Nanobody substitutions against an AhpD-family protein

The target was an alkylhydroperoxidase-like protein of the AhpD family, from the Bacteroidota/Chlorobiota group.

Target sequence: MVTINSFPNEAGLNKKNKSYLEYFNKRLGRTPNLLVTMMHSDQALSTYYTFHSRKTSLSKREIEAITLTVSQHNGAMYCLSAHTMIAKLNGFSDENILELRRASASFDSKLEALVKLAVYLARHTNSIDNSLLDNFFAAGYTKEHLIDMLQVIGDTVITNITGRVFQIPIDYPPAKELW

Starting nanobody, numbered sequentially along the chain: QVQLVESGGGLVQAGGSLRLSCAVSGRTSSVLAVGWFRQAPGKEREFVATIILSWNKTLYADSVKGRFTISRDTAKNMVFLQMNSLKIEDTALYYCAVITSLDIEDLEDPDEYAYWGQGTQVTVSS

A model of the two together, with the target as the first chain:
């Protein structure tokens, strides 16, 4: 059986991937397991991280809300664990985070509209719900926010699937299981 | 929002040991890392050690590796610095400090640390 969750050999990494190891070690003291996994490809991490670091109209809190909602829908425990930590750093309580994972935000009506649309889009790739779109715009969001939200959903799906396929060991405090 | 109180400083002979404590209170859920820095008279603040709380990763200045150990007590929101084999050059005012953001460049840079304690004096005599 192929050992799918092995990490790439550091000696075999190209210059760009070695630079990312140094970069994350300086900033975080380590490189997260998901990002090390992307180093199996010579190009994947650099392309992904450039995209992930993109300028956006959404706040850090809005990005975390979408990410937690979509990650719960996809059952992605690695991403749920990482983003629970990040959401706390951005001011969400434990109770807020559990709500967001259930695609709800009773504490913030604008975030409620955001996560309801996000979970719908994650579930229904072949359909549009005009009432959820109307609620999103009525909450004060724009078409710019909608495009940027779609990029967050796509970003989240990349990491959710990567974590599942490679069976990546969780290297964050583990998120609570909700199923 | 985060408050820090150091304790455990004092006078110790060279070769001796001392354990510093940092009590962390306030918005402790937003703390990413707790670090120790030191400042001798007339010198700049120098990195000693840091612990990244989410995965217990520790980082040490070269001058203290093998002699100092940083650790934590999660239940009490305490971080400790165990200092063994103390040298006269370890004499300094020791501060604990916290990082509260992932927007950091260098864990050893004091400018990355948002909140600081008042410090505890460590004096090592010959």
């Amino acid at each position: 059986m192929v050992t799918i969750n092995s990490f790439p050999n550091e000696a075999g990494l190209n210059k760009k991937n070695k630079s990312y190891l140094e970069y994350f070690n300086k900033r975080l003291g380590r490189t997260p397991n998901l990002l090390v996994t992307m180093m199996h490809s010579d190009q994947a991490l650099s392309t992904y991280y450039t995209f992930h670091s993109r300028k956006t109209s959404l706040s850090k809190r809005e990005i975390e809300a979408i990410t937690l909602t979509v990650s719960q829908h996809n059952g992605a425990m690695y991403c749920l664990s990482a983003h629970t930590m990040i959401a706390k750093l951005n001011g969400f309580s434990d109770e807020n985070i559990l709500e967001l994972r259930r695609a709800s935000a009773s504490f913030d009506s604008k975030l409620e509209a955001l996560v309801k649309l996000a979970v719908y889009l994650a579930r229904h790739t072949n359909s549009i719900d005009n009432s959820l779109l109307d609620n999103f715009f009525a909450a004060g969001y724009t078409k710019e926010h909608l495009i940027d939200m779609l990029q967050v959903i796509g970003d989240t799906v990349i990491t959710n699937i990567t974590g599942r396929v490679f069976q990546i060991p969780i290297d964050y405090p583990p998120a609570k299981e909700l199923w | 929002q985060v408050q820090l109180v150091e304790s455990g400083g004092g006078l110790v002979q060279a070769g001796g040991s001392l354990r510093l404590s940092c009590a962390v209170s306030g918005r402790t859920s937003s703390v990413l890392a707790v670090g120790w820095f030191r400042q001798a008279p007339g010198k700049e603040r120098e990195f000693v050690a840091t612990i990244i709380l989410s995965w217990n990763k520790t980082l040490y200045a070269d001058s203290v590796k093998g002699r100092f150990t940083i650790s934590r007590d999660t239940a009490k929101n305490m971080v400790f610095l165990q200092m063994n084999s103390l040298k006269i050059e370890d004499t300094a005012l020791y501060y604990c400090a916290v990082i509260t953001s992932l927007d950091i460049e260098d864990l050893e840079d004091p400018d990355e640390y948002a909140y600081w304690g008042q410090g505890t004096q460590v004096t090592v005599s010959s």

All structures and binding changes here were computed, and none was confirmed by measurement.

Trial 1. W55F, in CDR2, left the binder likely looser than the starting design, which remained the running best. W55 had packed against target L28, R30, M85 and Y172. The variant could not be placed reliably on the target, so any cost of the smaller ring was only an inference.

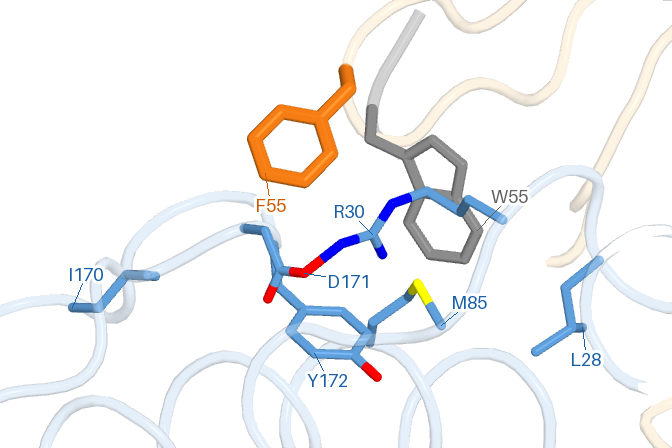
W55F overlaid on the earlier pose near target L28, R30, M85 and Y172, with the old side chain gray, the new one orange and target residues blue. Throughout, dashed lines are the polar contacts of just the one model drawn; the text goes by what most predictions agree on, which may be fewer bonds.

Trial 2. Applied to the running best, L32Y+S54Y+W55F was predicted to favor binding greatly and was carried forward. In CDR1, L32 had only grazed target M85 and L89, whereas Y32 packed on both and hydrogen-bonded to the target L28 backbone. In CDR2, Y54 added target L89 to the serine's contacts with M85 and P173. F55 kept target R30, M85 and Y172 but not L28, and binder I52 shifted from target L28 to G29. Since W55F alone had fared worse, the tyrosines plausibly helped by covering this hydrophobic patch, though neither was isolated.

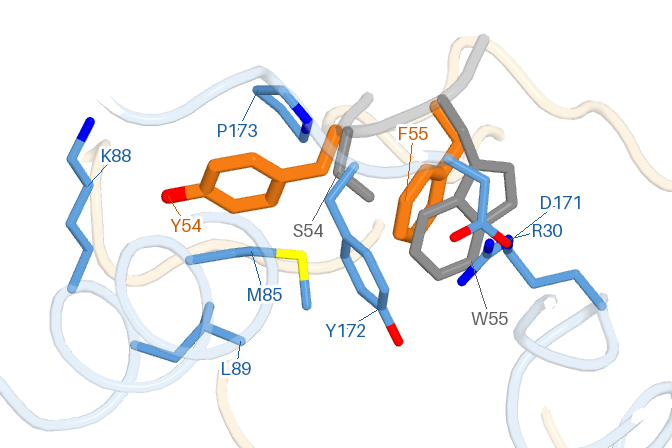
W55F and S54Y beside target R30, M85, L89, Y172 and P173.

Trial 3. Y54W+L59H, both in CDR2, was a large predicted loss for binding. W54 kept target M85 but lost L89 and P173, and binder F55 also lost M85. H59 packed on target G29 and hydrogen-bonded to its backbone, where leucine had hardly reached. The bulkier indole may have disrupted more packing than that bond repaid.

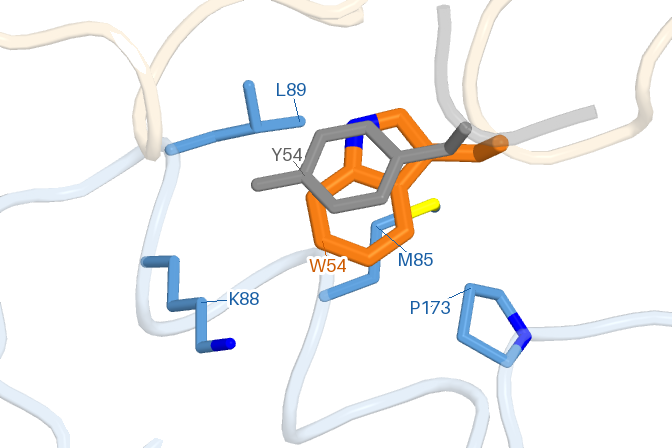
Y54W beside target M85, L89 and P173.

Trial 4. The Y54H variant was predicted to bind less tightly than the running best. Histidine retained target M85 and P173 but no longer packed on L89. A smaller, more polar ring probably suited this nonpolar surface less well.

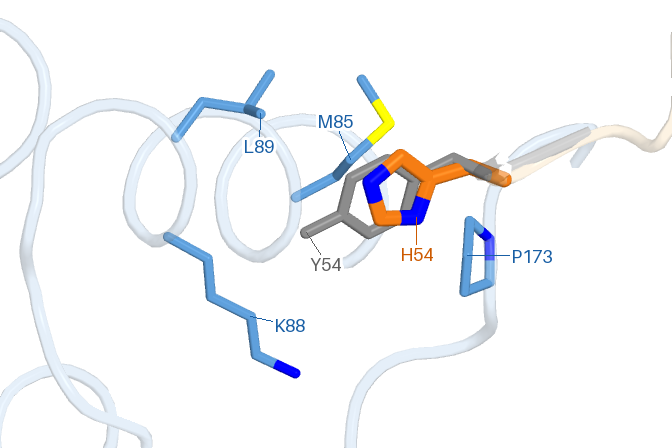
Y54H near target M85, K88, L89 and P173.

Trial 5. With R27W+I52T, the binder was expected to associate far less readily than the running best. Binder R27 in CDR1 had brushed target G91, and tryptophan found no lasting partner. I52 had packed on target G29, while the shorter, polar T52 only skimmed L28. Binder Y54 lost target L89. Lost packing may have outweighed a new backbone hydrogen bond from binder L102 to target R27 and a salt bridge from binder D106 to target K26.

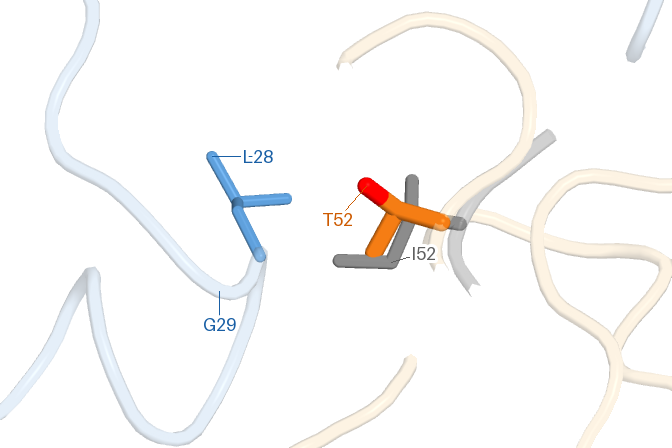
I52T beside target L28 and G29.

Trial 6. L102M, in CDR3, was predicted to make the binder far less potent at binding. Leucine had packed on target I86 and L89; methionine kept L89 but exchanged I86 for M85. The salt bridge from binder D106 to target K26 appeared again. Branched leucine probably fitted against I86 better than the flexible methionine.

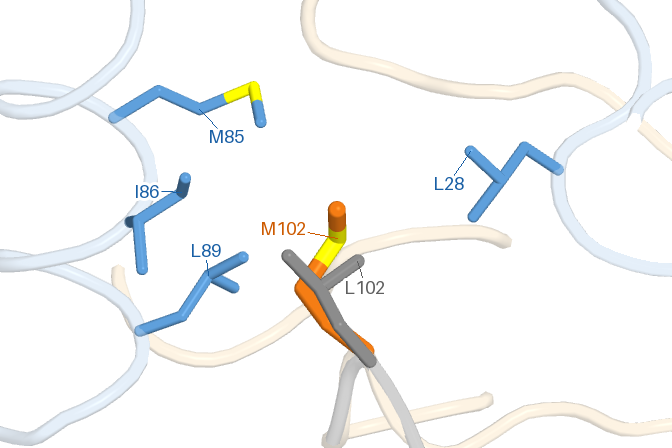
L102M among target L28, M85, I86 and L89.

Trial 7. V31T+T100Q+D106S left the binder likely much looser than the running best. V31 in CDR1 and T100 in CDR3 had lain at the fringe of target L89, and D106 in CDR3 had packed on target K26. No dependable pose emerged, so contacts could not explain the result.

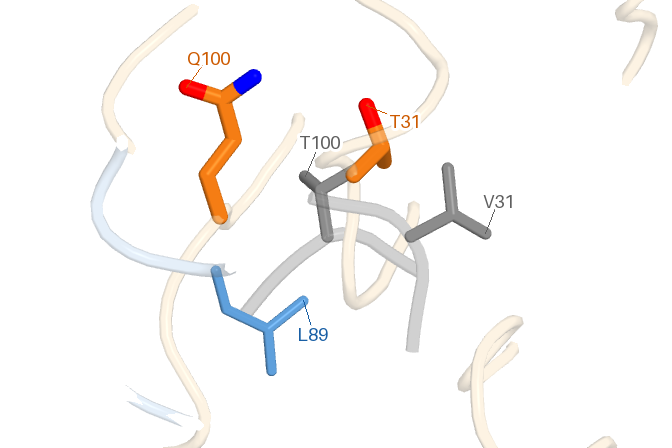
T100Q and V31T near target L89.

Trial 8. Applied to the running best, F55Q+I104Y+L107F was predicted to disfavor binding strongly. F55Q removed the ring lying against target R30, M85 and Y172. In CDR3, I104 had packed on and hydrogen-bonded to target R27, while L107 had packed on target R27 and L28 and made a backbone-to-backbone hydrogen bond with K26. The new arrangement was uncertain, leaving lost aromatic packing and CDR3 crowding as possible causes.

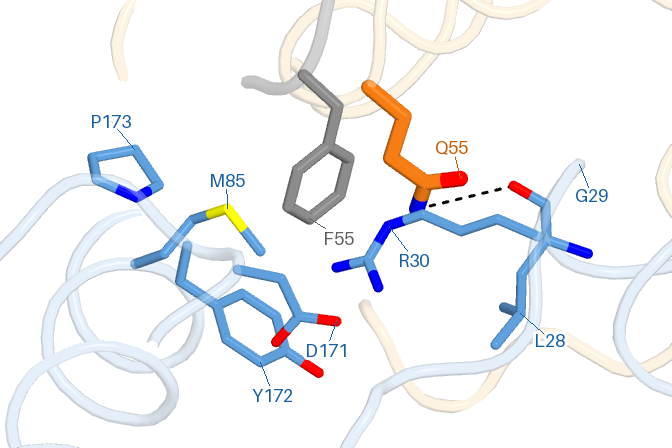
F55Q near target R30, M85 and Y172.

Trial 9. Y32W+F55M+K57L was a large computed loss for binding. It removed the Y32 hydroxyl, the likely partner of the target L28 backbone, along with the F55 ring and the CDR2 lysine resting on target G29. The complex could not be modelled with confidence, and no single substitution could be blamed.

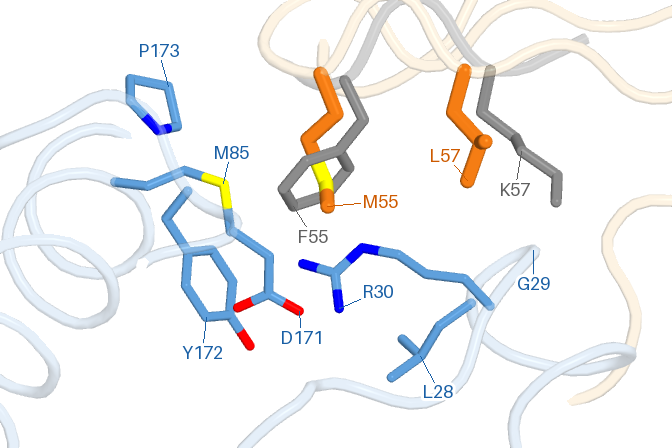
F55M and K57L near target G29, R30, M85 and Y172.

Trial 10. The F55W+E105D variant was predicted to bind far less tightly than the running best. The restored tryptophan kept target R30 and Y172, added P32 and D171 and hydrogen-bonded to the L28 backbone, but left M85. In CDR3, E105 had packed on target R27, whereas the shorter aspartate only grazed K26 and R27. Either loss could have mattered, and tryptophan's advantage in trial 1 might not have held beside the tyrosines.

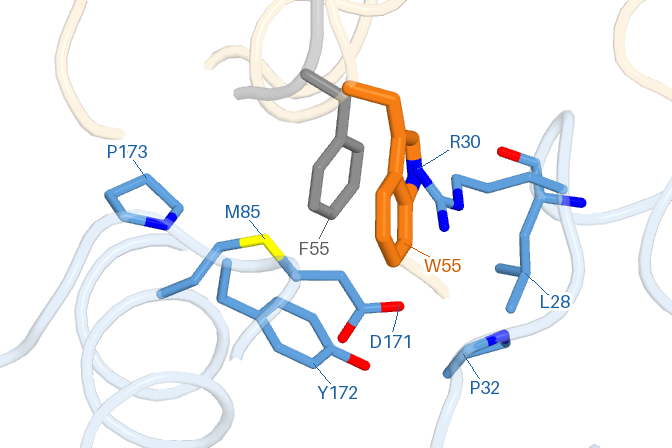
F55W among target L28, R30, P32, M85, D171 and Y172.

Trial 11. With F55E, the binder was expected to associate far less readily than the running best, and its position on the target was unresolved. Although glutamate could in principle pair with target R30, it probably could not replace a ring against M85 and Y172, and target D171 may have repelled it.

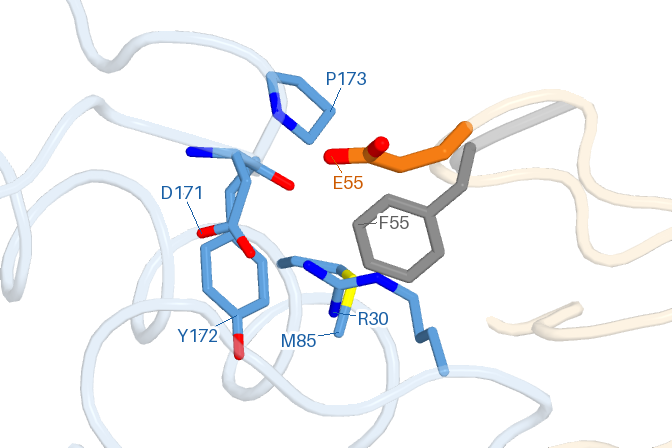
F55E overlaid on the earlier pose near target R30, M85, D171 and Y172.

Trial 12. Y32R was predicted to make the binder far less potent at binding. Tyrosine had combined a hydrogen bond to the target L28 backbone with packing on M85 and L89. No reliable pose was found, but a flexible, charged side chain plausibly suited this hydrophobic site poorly.

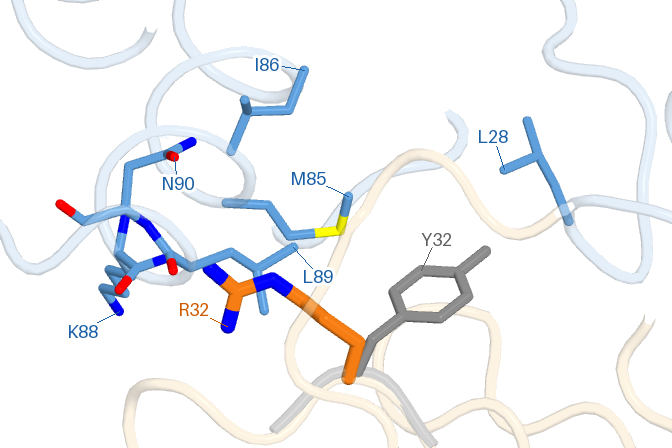
Y32R overlaid on the earlier pose near target L28, M85, I86 and L89.

Trial 13. T100Q+D106S left the binder likely tighter and became the running best. Q100 still only skirted target L89, and S106 packed on target K26 as aspartate had. Binder L102 gained packing on target L28 and a backbone hydrogen bond to target R27, while binder Y54 lost target P173. A small resettling of CDR3 may have explained the gain. Trial 7 had differed only by V31T, implicating that substitution in the earlier loss.

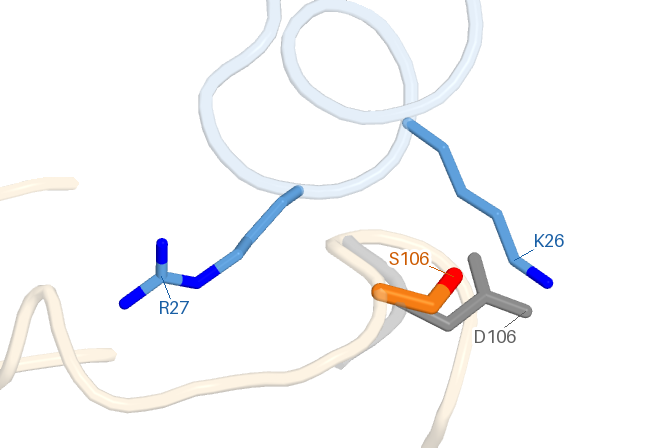
D106S beside target K26 and R27.

Trial 14. Applied to the running best, D103Y+S106P in CDR3 was predicted to disfavor binding. D103 had formed a salt bridge with target K60, and tyrosine made no consistent contact. P106 packed on target R27 instead of K26. Binder L102 lost its hydrogen bond to target R27, and binder I104 its packing there. Both the missing charge pair and proline's backbone constraint could have contributed.

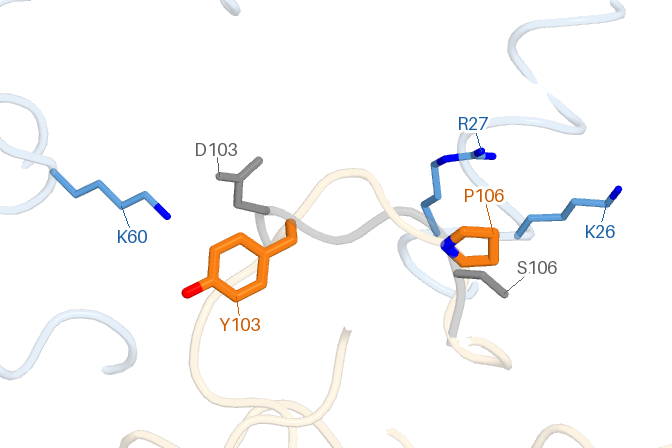
D103Y and S106P near target K26, R27 and K60.

Trial 15. I104A was a predicted gain for binding and was carried forward. Isoleucine had packed on target R27 and hydrogen-bonded to it through the backbone, whereas alanine made only glancing contact. The contacts did not explain the improvement.

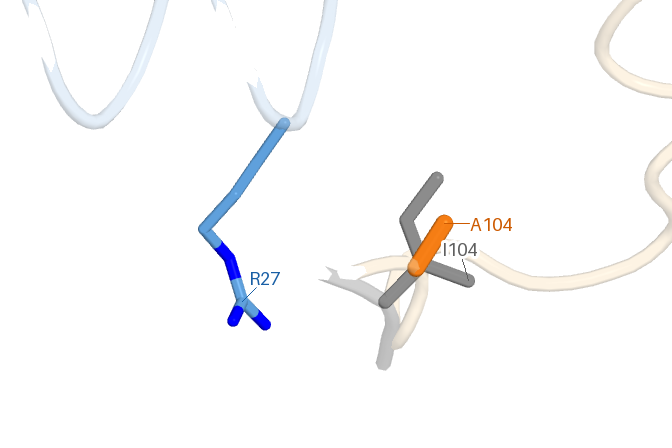
I104A beside target R27.

Trial 16. The R27L+K57N+E105D variant was predicted to bind less tightly than the running best. Binder position 27 lost its faint contact with target G91. K57 by then both packed on target G29 and hydrogen-bonded to its backbone, and asparagine kept only the bond. Position 105 stayed marginal to target K26 and R27. Reduced packing on G29 was a possible cause, but was not isolated.

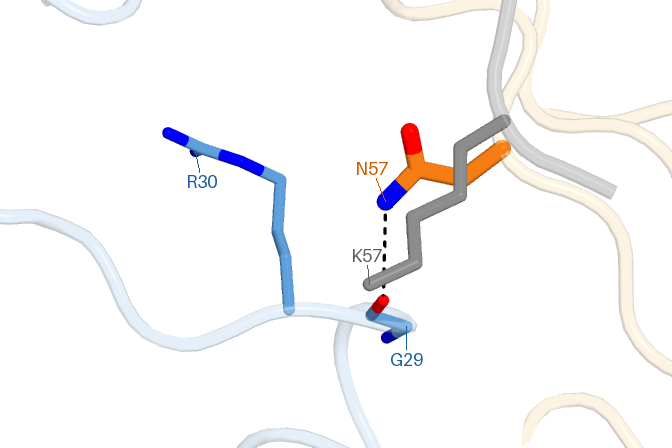
K57N beside target G29 and R30.

The best design overall came from trial 15 and carried L32Y+S54Y+W55F+T100Q+I104A+D106S. It had a confidently modelled interface and was predicted to bind far better than the start.

Final sequence: QVQLVESGGGLVQAGGSLRLSCAVSGRTSSVYAVGWFRQAPGKEREFVATIILYFNKTLYADSVKGRFTISRDTAKNMVFLQMNSLKIEDTALYYCAVIQSLDAESLEDPDEYAYWGQGTQVTVSS

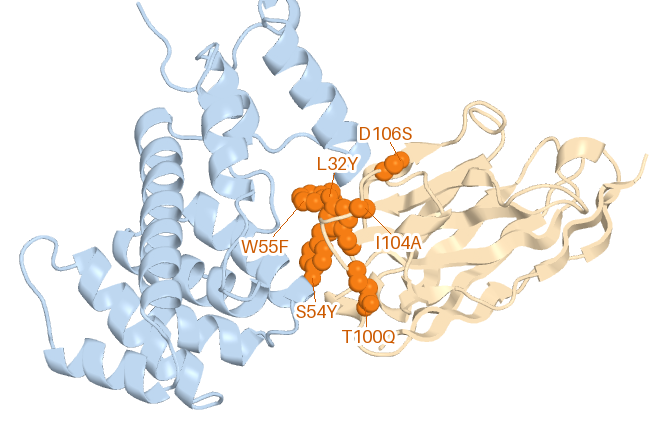
The final complex, with the target pale blue, the binder pale orange and side chains differing from the start as orange spheres.

The predictions favored hydrophobic coverage of target L28, M85, I86 and L89, supported by hydrogen bonds to the backbone at target K26, L28 and G29. Binder Y32 supplied both a ring and a hydrogen bond, and L102 supplied branched packing on target L28, I86 and L89. Alongside Y32, tyrosine was preferred at binder position 54, against target M85, and phenylalanine at 55, against R30, M85 and Y172. Binder I52 and K57 covered target G29, L107 held the K26–L28 stretch, and acidic D103 paired with K60. Small side chains suited binder positions 104 and 106, the latter tested with Q100.

The predictions argued against Y32R, F55E, Y54H, L102M and, in the background tested, V31T, as well as W55F without the tyrosines. Larger aromatics at binder positions 32, 54, 104 and 107 fared poorly too, but only in combinations. Added hydrogen bonds or salt bridges did not rescue variants that gave up packing around the hydrophobic patch.